A minibinder against dihydroanticapsin 7-dehydrogenase

The starting design is a 72-residue minibinder that rests its first and third helices against dihydroanticapsin 7-dehydrogenase from Bacteroidota. Nothing here has been made or tested: all structures and binding effects are predictions.

Target: MSNPKVVIITGAAGGIGSATAHQFAGKGYNVTLCDIDFQGLSVLTGVLENKYGTDCLTLSGDLSDPVYLKSIIDKTAEKWGRIDVLVNNAAWRTIESMRTMQLDIWEKTLRICLTAPAFLTGWAAAVMEEKQTGGVIVNITSMMAERTSGTGSAYVAAKGALESLIKETAVTYGRSGIRIVGVAPGYIDTELSHDYVDQEGENISARLIEEVTDAVPLGRGGTPEEVAEAVFWLSSESASYITGTTLLVDGGFKPNFSKYSVKKQQFPDEF

Starting design: SPEADRLLRRAARLVRRLEEVVENGGSEEEAERILQQIKAAMARLEEVPEENDEKEDYEVAVKILIEFLEKI

The predicted pose of the binder on its target:
Amino acid sequence: MSNPKVVIITGAAGGIGSATAHQFAGKGYNVTLCDIDFQGLSVLTGVLENKYGTDCLTLSGDLSDPVYLKSIIDKTAEKWGRIDVLVNNAAWRTIESMRTMQLDIWEKTLRICLTAPAFLTGWAAAVMEEKQTGGVIVNITSMMAERTSGTGSAYVAAKGALESLIKETAVTYGRSGIRIVGVAPGYIDTELSHDYVDQEGENISARLIEEVTDAVPLGRGGTPEEVAEAVFWLSSESASYITGTTLLVDGGFKPNFSKYSVKKQQFPDEF
Amino acid sequence: SPEADRLLRRAARLVRRLEEVVENGGSEEEAERILQQIKAAMARLEEVPEENDEKEDYEVAVKILIEFLEKI
Repeated sequence: MSNPKVVIITGAAGGIGSATAHQFAGKGYNVTLCDIDFQGLSVLTGVLENKYGTDCLTLSGDLSDPVYLKSIIDKTAEKWGRIDVLVNNAAWRTIESMRTMQLDIWEKTLRICLTAPAFLTGWAAAVMEEKQTGGVIVNITSMMAERTSGTGSAYVAAKGALESLIKETAVTYGRSGIRIVGVAPGYIDTELSHDYVDQEGENISARLIEEVTDAVPLGRGGTPEEVAEAVFWLSSESASYITGTTLLVDGGFKPNFSKYSVKKQQFPDEF
Repeated sequence: SPEADRLLRRAARLVRRLEEVVENGGSEEEAERILQQIKAAMARLEEVPEENDEKEDYEVAVKILIEFLEKI
């Protein structure tokens, strides 16, 4: 019997997380699924087990809890004796500027978006070094680390710090055969993207989607599956010389500063 | 399929929201609205085209959702 590779995915019940779980499960990986959403994890586990025959370890908890955080690595190593890929995907944020930011919200954001991936990286890398298997750590960052709205201050700070940490840890662990990379998504079309309602309960998602995608050169949001494919590719031998860097997956949104609708009116033959 | 997966995530999130409303003493009107949204998502899930063995995979997920609903 082969000894299947093992991936740990945080935020696994969300759109990108679950698409990532499907991608690795479809490639024969054993999976540890982490999320605070117990119901979402239970549903995902059921699908992966029946669709792919996947061996799942399902761990529901809060990444700001250090006992839970350490247990992710310890229980994965106990169950399968190896860790080949870590996907740091879980995130949490509020819509607040520094005018209204509270210290406890700031600290919670940093604990989930920066501290958790930092320490999971160190602990997973220690297992990879002990087992001498090499490995890959993929950090889901955000284009908002460099192109911000002005209303995500703690989140932007955490994701900016995570971009720096990717470089630092790639240098630390490179000689152990461990690659450490980022994926920076732009606008990704998830189940939450279609669930915006106004104060009267009217669904306004289509209007909001059109407004956001007007700034995206590819003219649409990405899919969770498109992000998951990039994550898996970066974890593969096809990316064996890629470490210490972040792949932008945003349909061209970050480099573009103006709306397509305006450019089309001004330059109809160019757009 | 990506469509079925999306509908399942929506349904699971709504079940969690319903549980929170009930536990926190929310209104019966709010709970009923969420329940109707769950029923709508599950009905749409049954309409998603499935090939080969995928129906069985999503039937397990539906059973898991029903079990959570029964506890509420």

The binder's first helix reaches the target's acidic loop residues Glu191 and Asp195, while its third lies along the target helix running from Gln39 to Lys51. Each variant is built on and compared with the best design so far, called the parent sequence. Substitutions are always in the binder.

Problem: Glu19 hydrogen-bonds to target Gln39, Val60 rests against target Gly46 and Asn50, and Phe68 covers target Phe38, Gln39 and Ser42. What does Glu19→Gln + Val60→Thr + Phe68→Thr do?

Solution: Predicted binding is much weaker, and the binder cannot be placed reliably. Two nonpolar contacts turn polar at once, though this variant alone cannot assign blame.

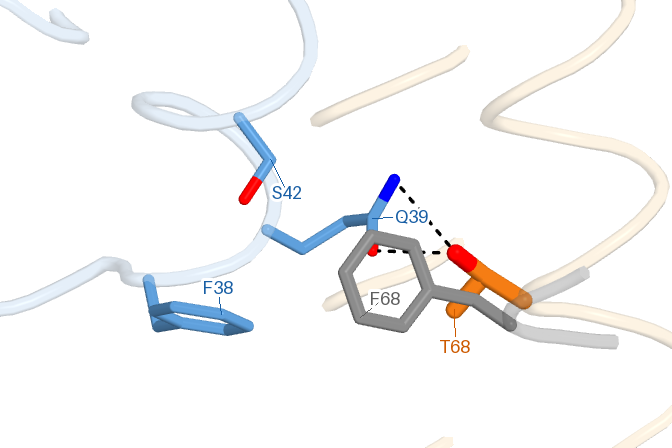
Phe68→Thr near target Phe38, Gln39 and Ser42, with the old side chain gray, the new one orange and target residues blue. Here and below, any dashes link polar atoms that lie close in one sampled model; the text goes by what most predictions agree on, which may be fewer bonds.

Problem: Arg33, on the second helix, has no lasting target contact, while Asp57 meets target Lys51 and Tyr58 meets target Val47. How does Arg33→Gln + Asp57→Gln + Tyr58→Trp fare?

Solution: It gives much weaker predicted binding and no dependable pose. Removing an acid beside a lysine or forcing in a larger ring could be responsible.

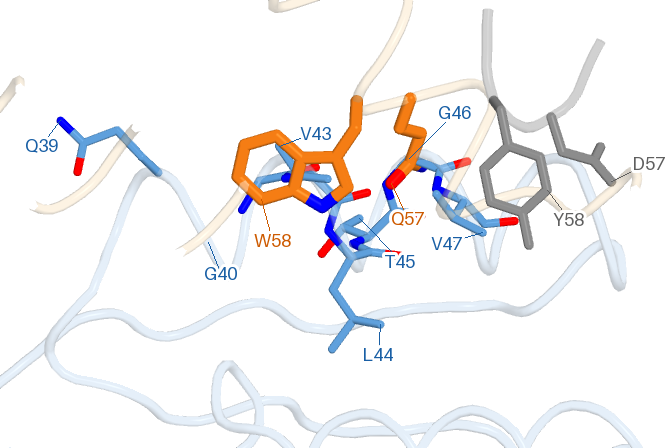
Asp57→Gln + Tyr58→Trp overlaid on the earlier design's pose, near target Val43, Gly46 and Val47.

Problem: What happens with Glu19→Gln alone, at the first-helix position that hydrogen-bonds to target Gln39?

Solution: Predicted binding is stronger, and this becomes the parent sequence. Gln19 keeps the hydrogen bond, although binder Asp5 loses its packing against target His22. A neutral amide may be more comfortable than an acid near target Asp37.

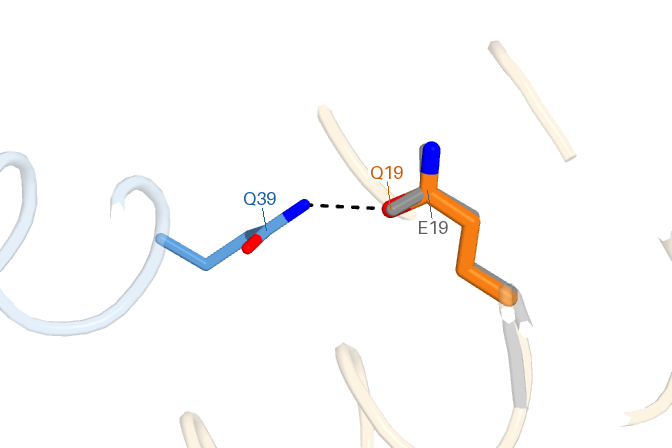
Glu19→Gln beside target Gln39.

Problem: Phe68 lies over target Phe38, Gln39 and Ser42. What is the effect of Phe68→Thr by itself?

Solution: The variant has much weaker predicted binding, with an uncertain pose. In this parent sequence, a small threonine apparently cannot replace the ring's broad contact.

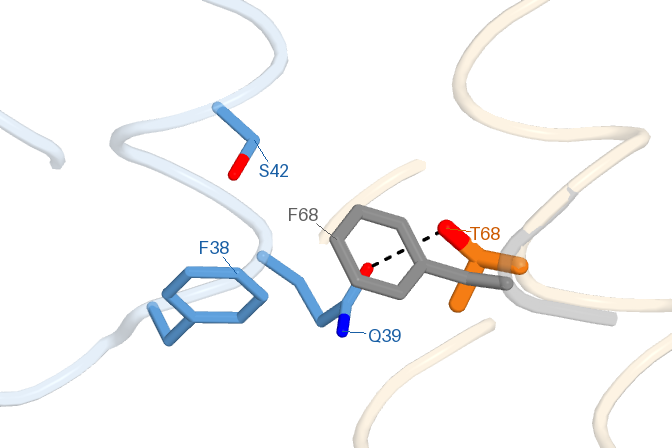
Phe68→Thr by target Phe38, Gln39 and Ser42.

Problem: Val60 sits against target Gly46 and Asn50. What follows from Val60→Thr alone?

Solution: Predicted binding is again much weaker, and no reliable pose emerges. Threonine is shaped like valine but trades a methyl for a hydroxyl, so this contact probably needs to be nonpolar.

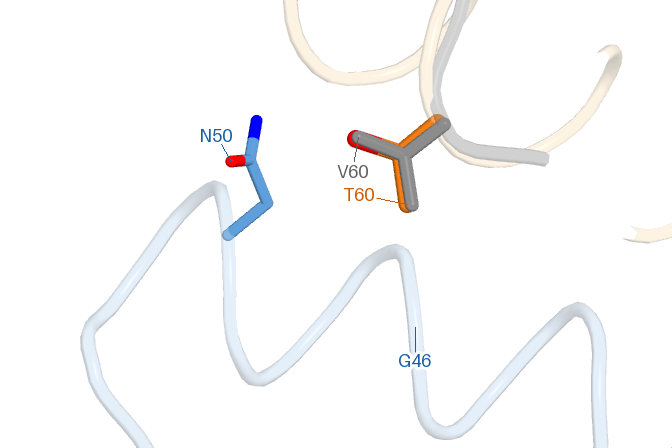
Val60→Thr facing target Gly46 and Asn50.

Problem: Arg10 lies against target Glu191 and forms a salt bridge with target Asp195, Pro49 makes no stable target contact, and Phe68 still covers target Phe38, Gln39 and Ser42. What about Arg10→Lys + Pro49→Ala + Phe68→Thr?

Solution: Predicted binding is much stronger, and all three substitutions join Gln19 in the parent sequence. Lys10 keeps both contacts, Ala49 stays off the interface, and Thr68 takes over from Gln19 in hydrogen-bonding to target Gln39. Binder Val15 now meets that glutamine too, Asp5 returns to target His22, and a backbone hydrogen bond from Glu56 to target Asn50 replaces the hydrogen bond from Asp57.

Since Thr68 was harmful alone, its effect evidently depends on its companions. Alanine may favor the second helix more than proline does, but no single substitution can be credited.

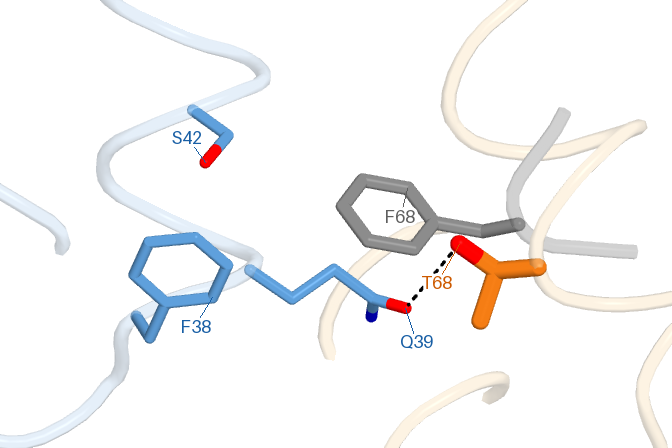
Phe68→Thr with target Phe38, Gln39 and Ser42.

Problem: Arg9 touches target Gly15, hydrogen-bonds to Ser18 and both contacts and forms a salt bridge with Glu191. Binder Val15 and Ala61 meet target Gln39 and Val43, respectively. What does Arg9→Glu + Val15→Leu + Ala61→Leu bring?

Solution: Much weaker binding is predicted, without a trustworthy pose. Glu9 would face a like charge on target Glu191, and either leucine could crowd the interface.

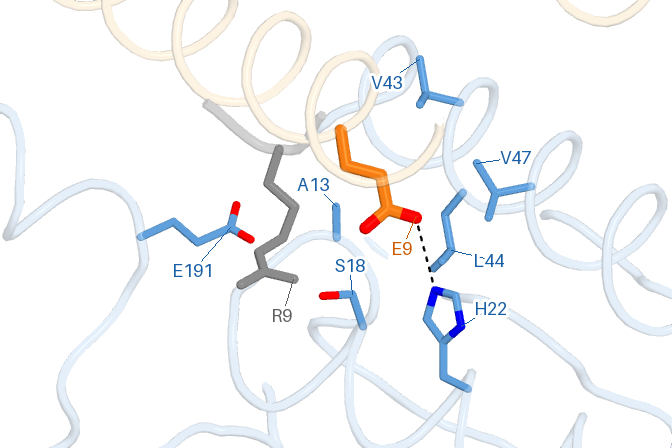
Arg9→Glu among target residues including Ser18, His22 and Glu191.

Problem: The backbone of Ala12 hydrogen-bonds to target Gln39. How does Ala12→Gln compare?

Solution: Predicted binding is weaker. Gln12 leans on target Gly40 instead, and binder Val15 loses target Gln39. Binder Arg6 and Arg16 gain salt bridges to target Glu225 and Asp37, and binder Asp5 no longer sits close to Glu225, yet these gains do not compensate. The longer side chain probably disturbs the close fit around target Gln39.

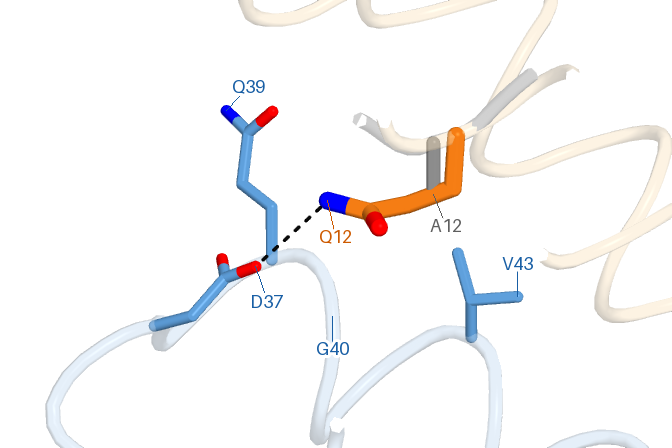
Ala12→Gln near target Asp37, Gln39, Gly40 and Val43.

Problem: Arg6 rests against target Glu191. What does Arg6→Gln do?

Solution: Predicted binding is essentially unchanged, so the parent sequence stays. Gln6 keeps the contact, while binder Arg13 and Arg16 gain salt bridges to target Asp195 and Asp37. A positive charge seems dispensable at position 6.

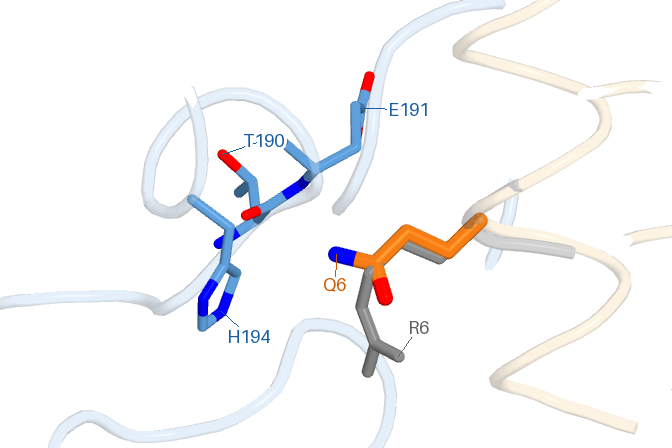
Arg6→Gln beside target Thr190, Glu191 and His194.

Problem: Arg16 now only grazes target Asp37 and Gln39. What comes of Arg16→Tyr?

Solution: The result is weaker predicted binding. Tyr16 finds no lasting partner, and binder Val15 loses its contact with target Gln39. A neutral ring may suit the vicinity of an aspartate less well than a flexible, positive side chain.

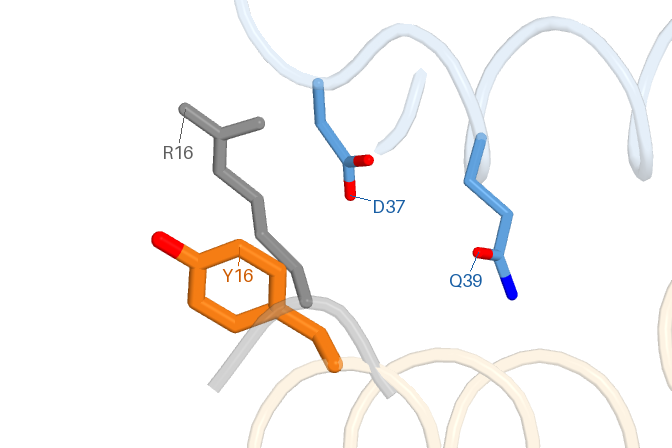
Arg16→Tyr near target Asp37 and Gln39.

Problem: Ala61, on the third helix, sits against target Val43. How does Ala61→Ile fare?

Solution: Predicted binding is much weaker, and the pose becomes uncertain. The helices probably approach too closely here for a branched side chain, which also fits the earlier variant containing Leu61.

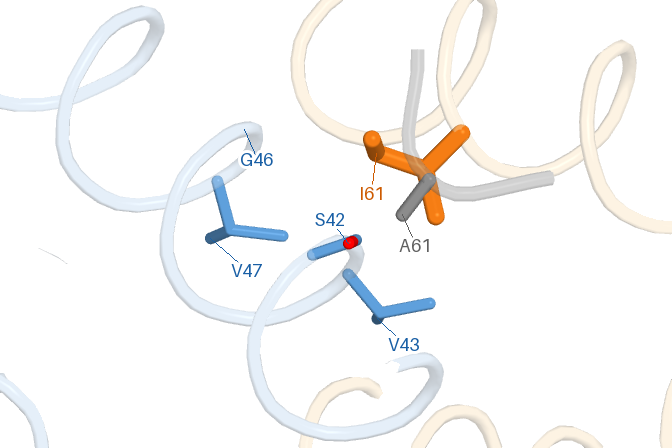
Ala61→Ile opposite target Ser42, Val43, Gly46 and Val47.

Problem: Asp5 touches target His22 and lies near the like charge of target Glu225. Tyr58 contacts target Val47, and Leu65 contacts target Gln39 and Val43. What is the effect of Asp5→Tyr + Tyr58→Ile + Leu65→Phe?

Solution: This variant has much weaker predicted binding and cannot be positioned with confidence. Reshaping three contacts may cost more than relieving the charge repulsion gains.

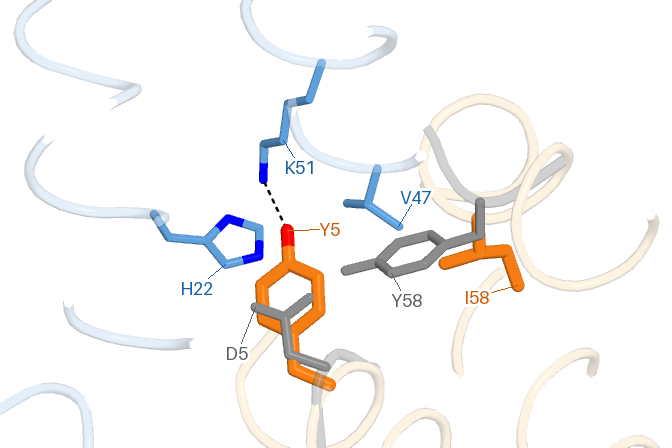
Asp5→Tyr + Tyr58→Ile near target His22, Val47 and Lys51.

Problem: Pro2 meets target Glu225, Asp5 meets target His22, and Arg9 engages target Gly15, Ser18 and Glu191. What happens with Pro2→Tyr + Asp5→Asn + Arg9→Leu?

Solution: Predicted binding comes out much weaker. Tyr2 lies against target Pro224 and Glu225 and hydrogen-bonds to the Asp189 backbone. Asn5 hydrogen-bonds to target His22, and binder Arg13 reaches target Glu191. Leu9, however, only brushes target Ala13, Gly14 and Ser18. Losing the arginine's salt bridge and hydrogen bond is the likeliest cause, though it is not isolated.

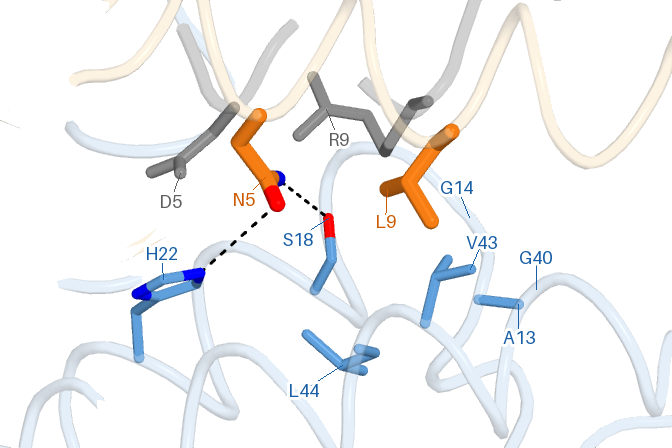
Arg9→Leu + Asp5→Asn near target Ala13, Gly14, Ser18 and His22.

Problem: Arg16 lightly touches target Asp37 and Gln39. What does Arg16→Lys do?

Solution: Predicted binding is about the same, and the parent sequence is kept. Lys16 makes the same light contacts. Binder Val15 loses target Gln39 here as it does with Tyr16, so the difference between those variants more plausibly lies in charge or flexibility.

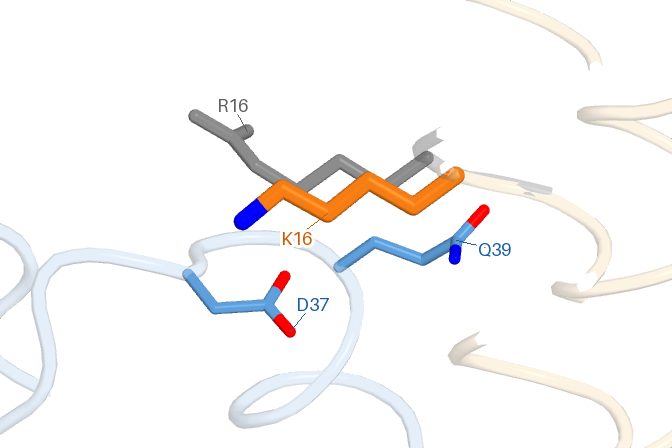
Arg16→Lys near target Asp37 and Gln39.

Problem: Val15 contacts target Gln39, Val60 contacts target Gly46 and Asn50, and Leu65 contacts target Gln39 and Val43. How does Val15→His + Val60→Lys + Leu65→His compare?

Solution: Binding is predicted to be much weaker. His15 has no stable contact, and His65 only skims target Gln39 and Val43. Lys60 stays against target Gly46 and forms a salt bridge with Glu49, which apparently cannot repay the nonpolar packing lost across these positions.

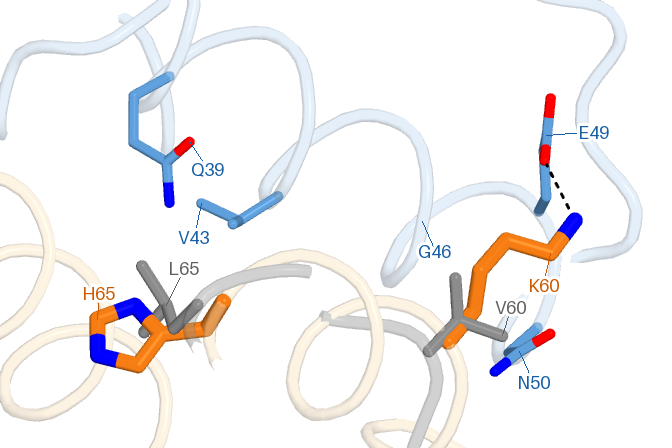
Val60→Lys + Leu65→His along target Gln39, Val43, Gly46, Glu49 and Asn50.

Problem: Ser1 grazes target Lys51, Arg6 and Lys10 both touch target Glu191, and Lys10 pairs with target Asp195. What follows from Ser1→Val + Arg6→Pro + Lys10→His?

Solution: Predicted binding is much weaker. Val1 has no lasting contact, while Pro6 and His10 shift to target Leu192. Binder Pro2 and Arg9 lose their packing against target Glu225 and Glu191, although salt bridges form from binder Arg16 and Glu54 to target Asp37 and Lys51. Proline may distort the first helix, and mostly neutral histidine gives up the salt bridge to target Asp195.

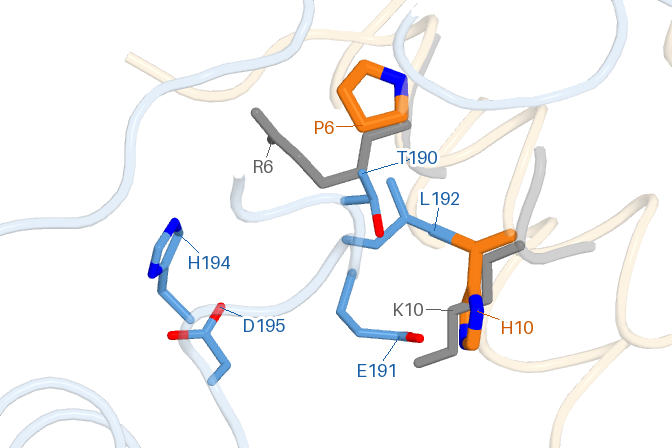
Lys10→His + Arg6→Pro beside target Glu191, Leu192 and Asp195.

The best design overall carries Arg10→Lys + Glu19→Gln + Pro49→Ala + Phe68→Thr. Its predicted binding is much stronger than that of the starting design, and its interface is modelled with confidence.

Final design: SPEADRLLRKAARLVRRLQEVVENGGSEEEAERILQQIKAAMARLEEVAEENDEKEDYEVAVKILIETLEKI

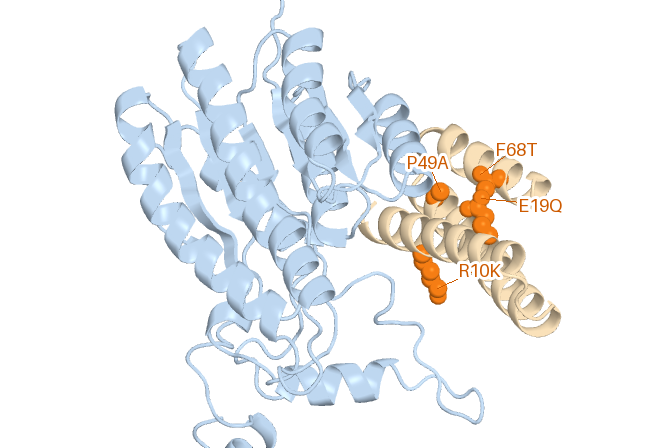
The final complex, with the target pale blue, the binder pale orange and side chains that differ from the start as orange spheres.

On the first helix, the predictions favor positive side chains facing the target's acidic loop: Arg9 for target Ser18 and Glu191, and Lys10 for target Asp195. Binder position 6 accepts arginine or glutamine, position 16 prefers arginine or lysine to tyrosine, and position 19 prefers glutamine to glutamate.

Along the target helix, they favor a close, largely nonpolar fit. That means small alanines at binder positions 12 and 61 and valine at 60, with Val15, Tyr58, Ile64 and Leu65 also carrying the interface, though these four are never varied alone. Thr68 supplies a hydrogen bond to target Gln39, but is favored only in the company of Lys10 and Ala49.

The predictions argue against added bulk at 12 or 61 and polarity at 60 and, less certainly, against removing Arg9 or placing proline at 6. New salt bridges at the edges do not appear to make up for a disturbed central fit.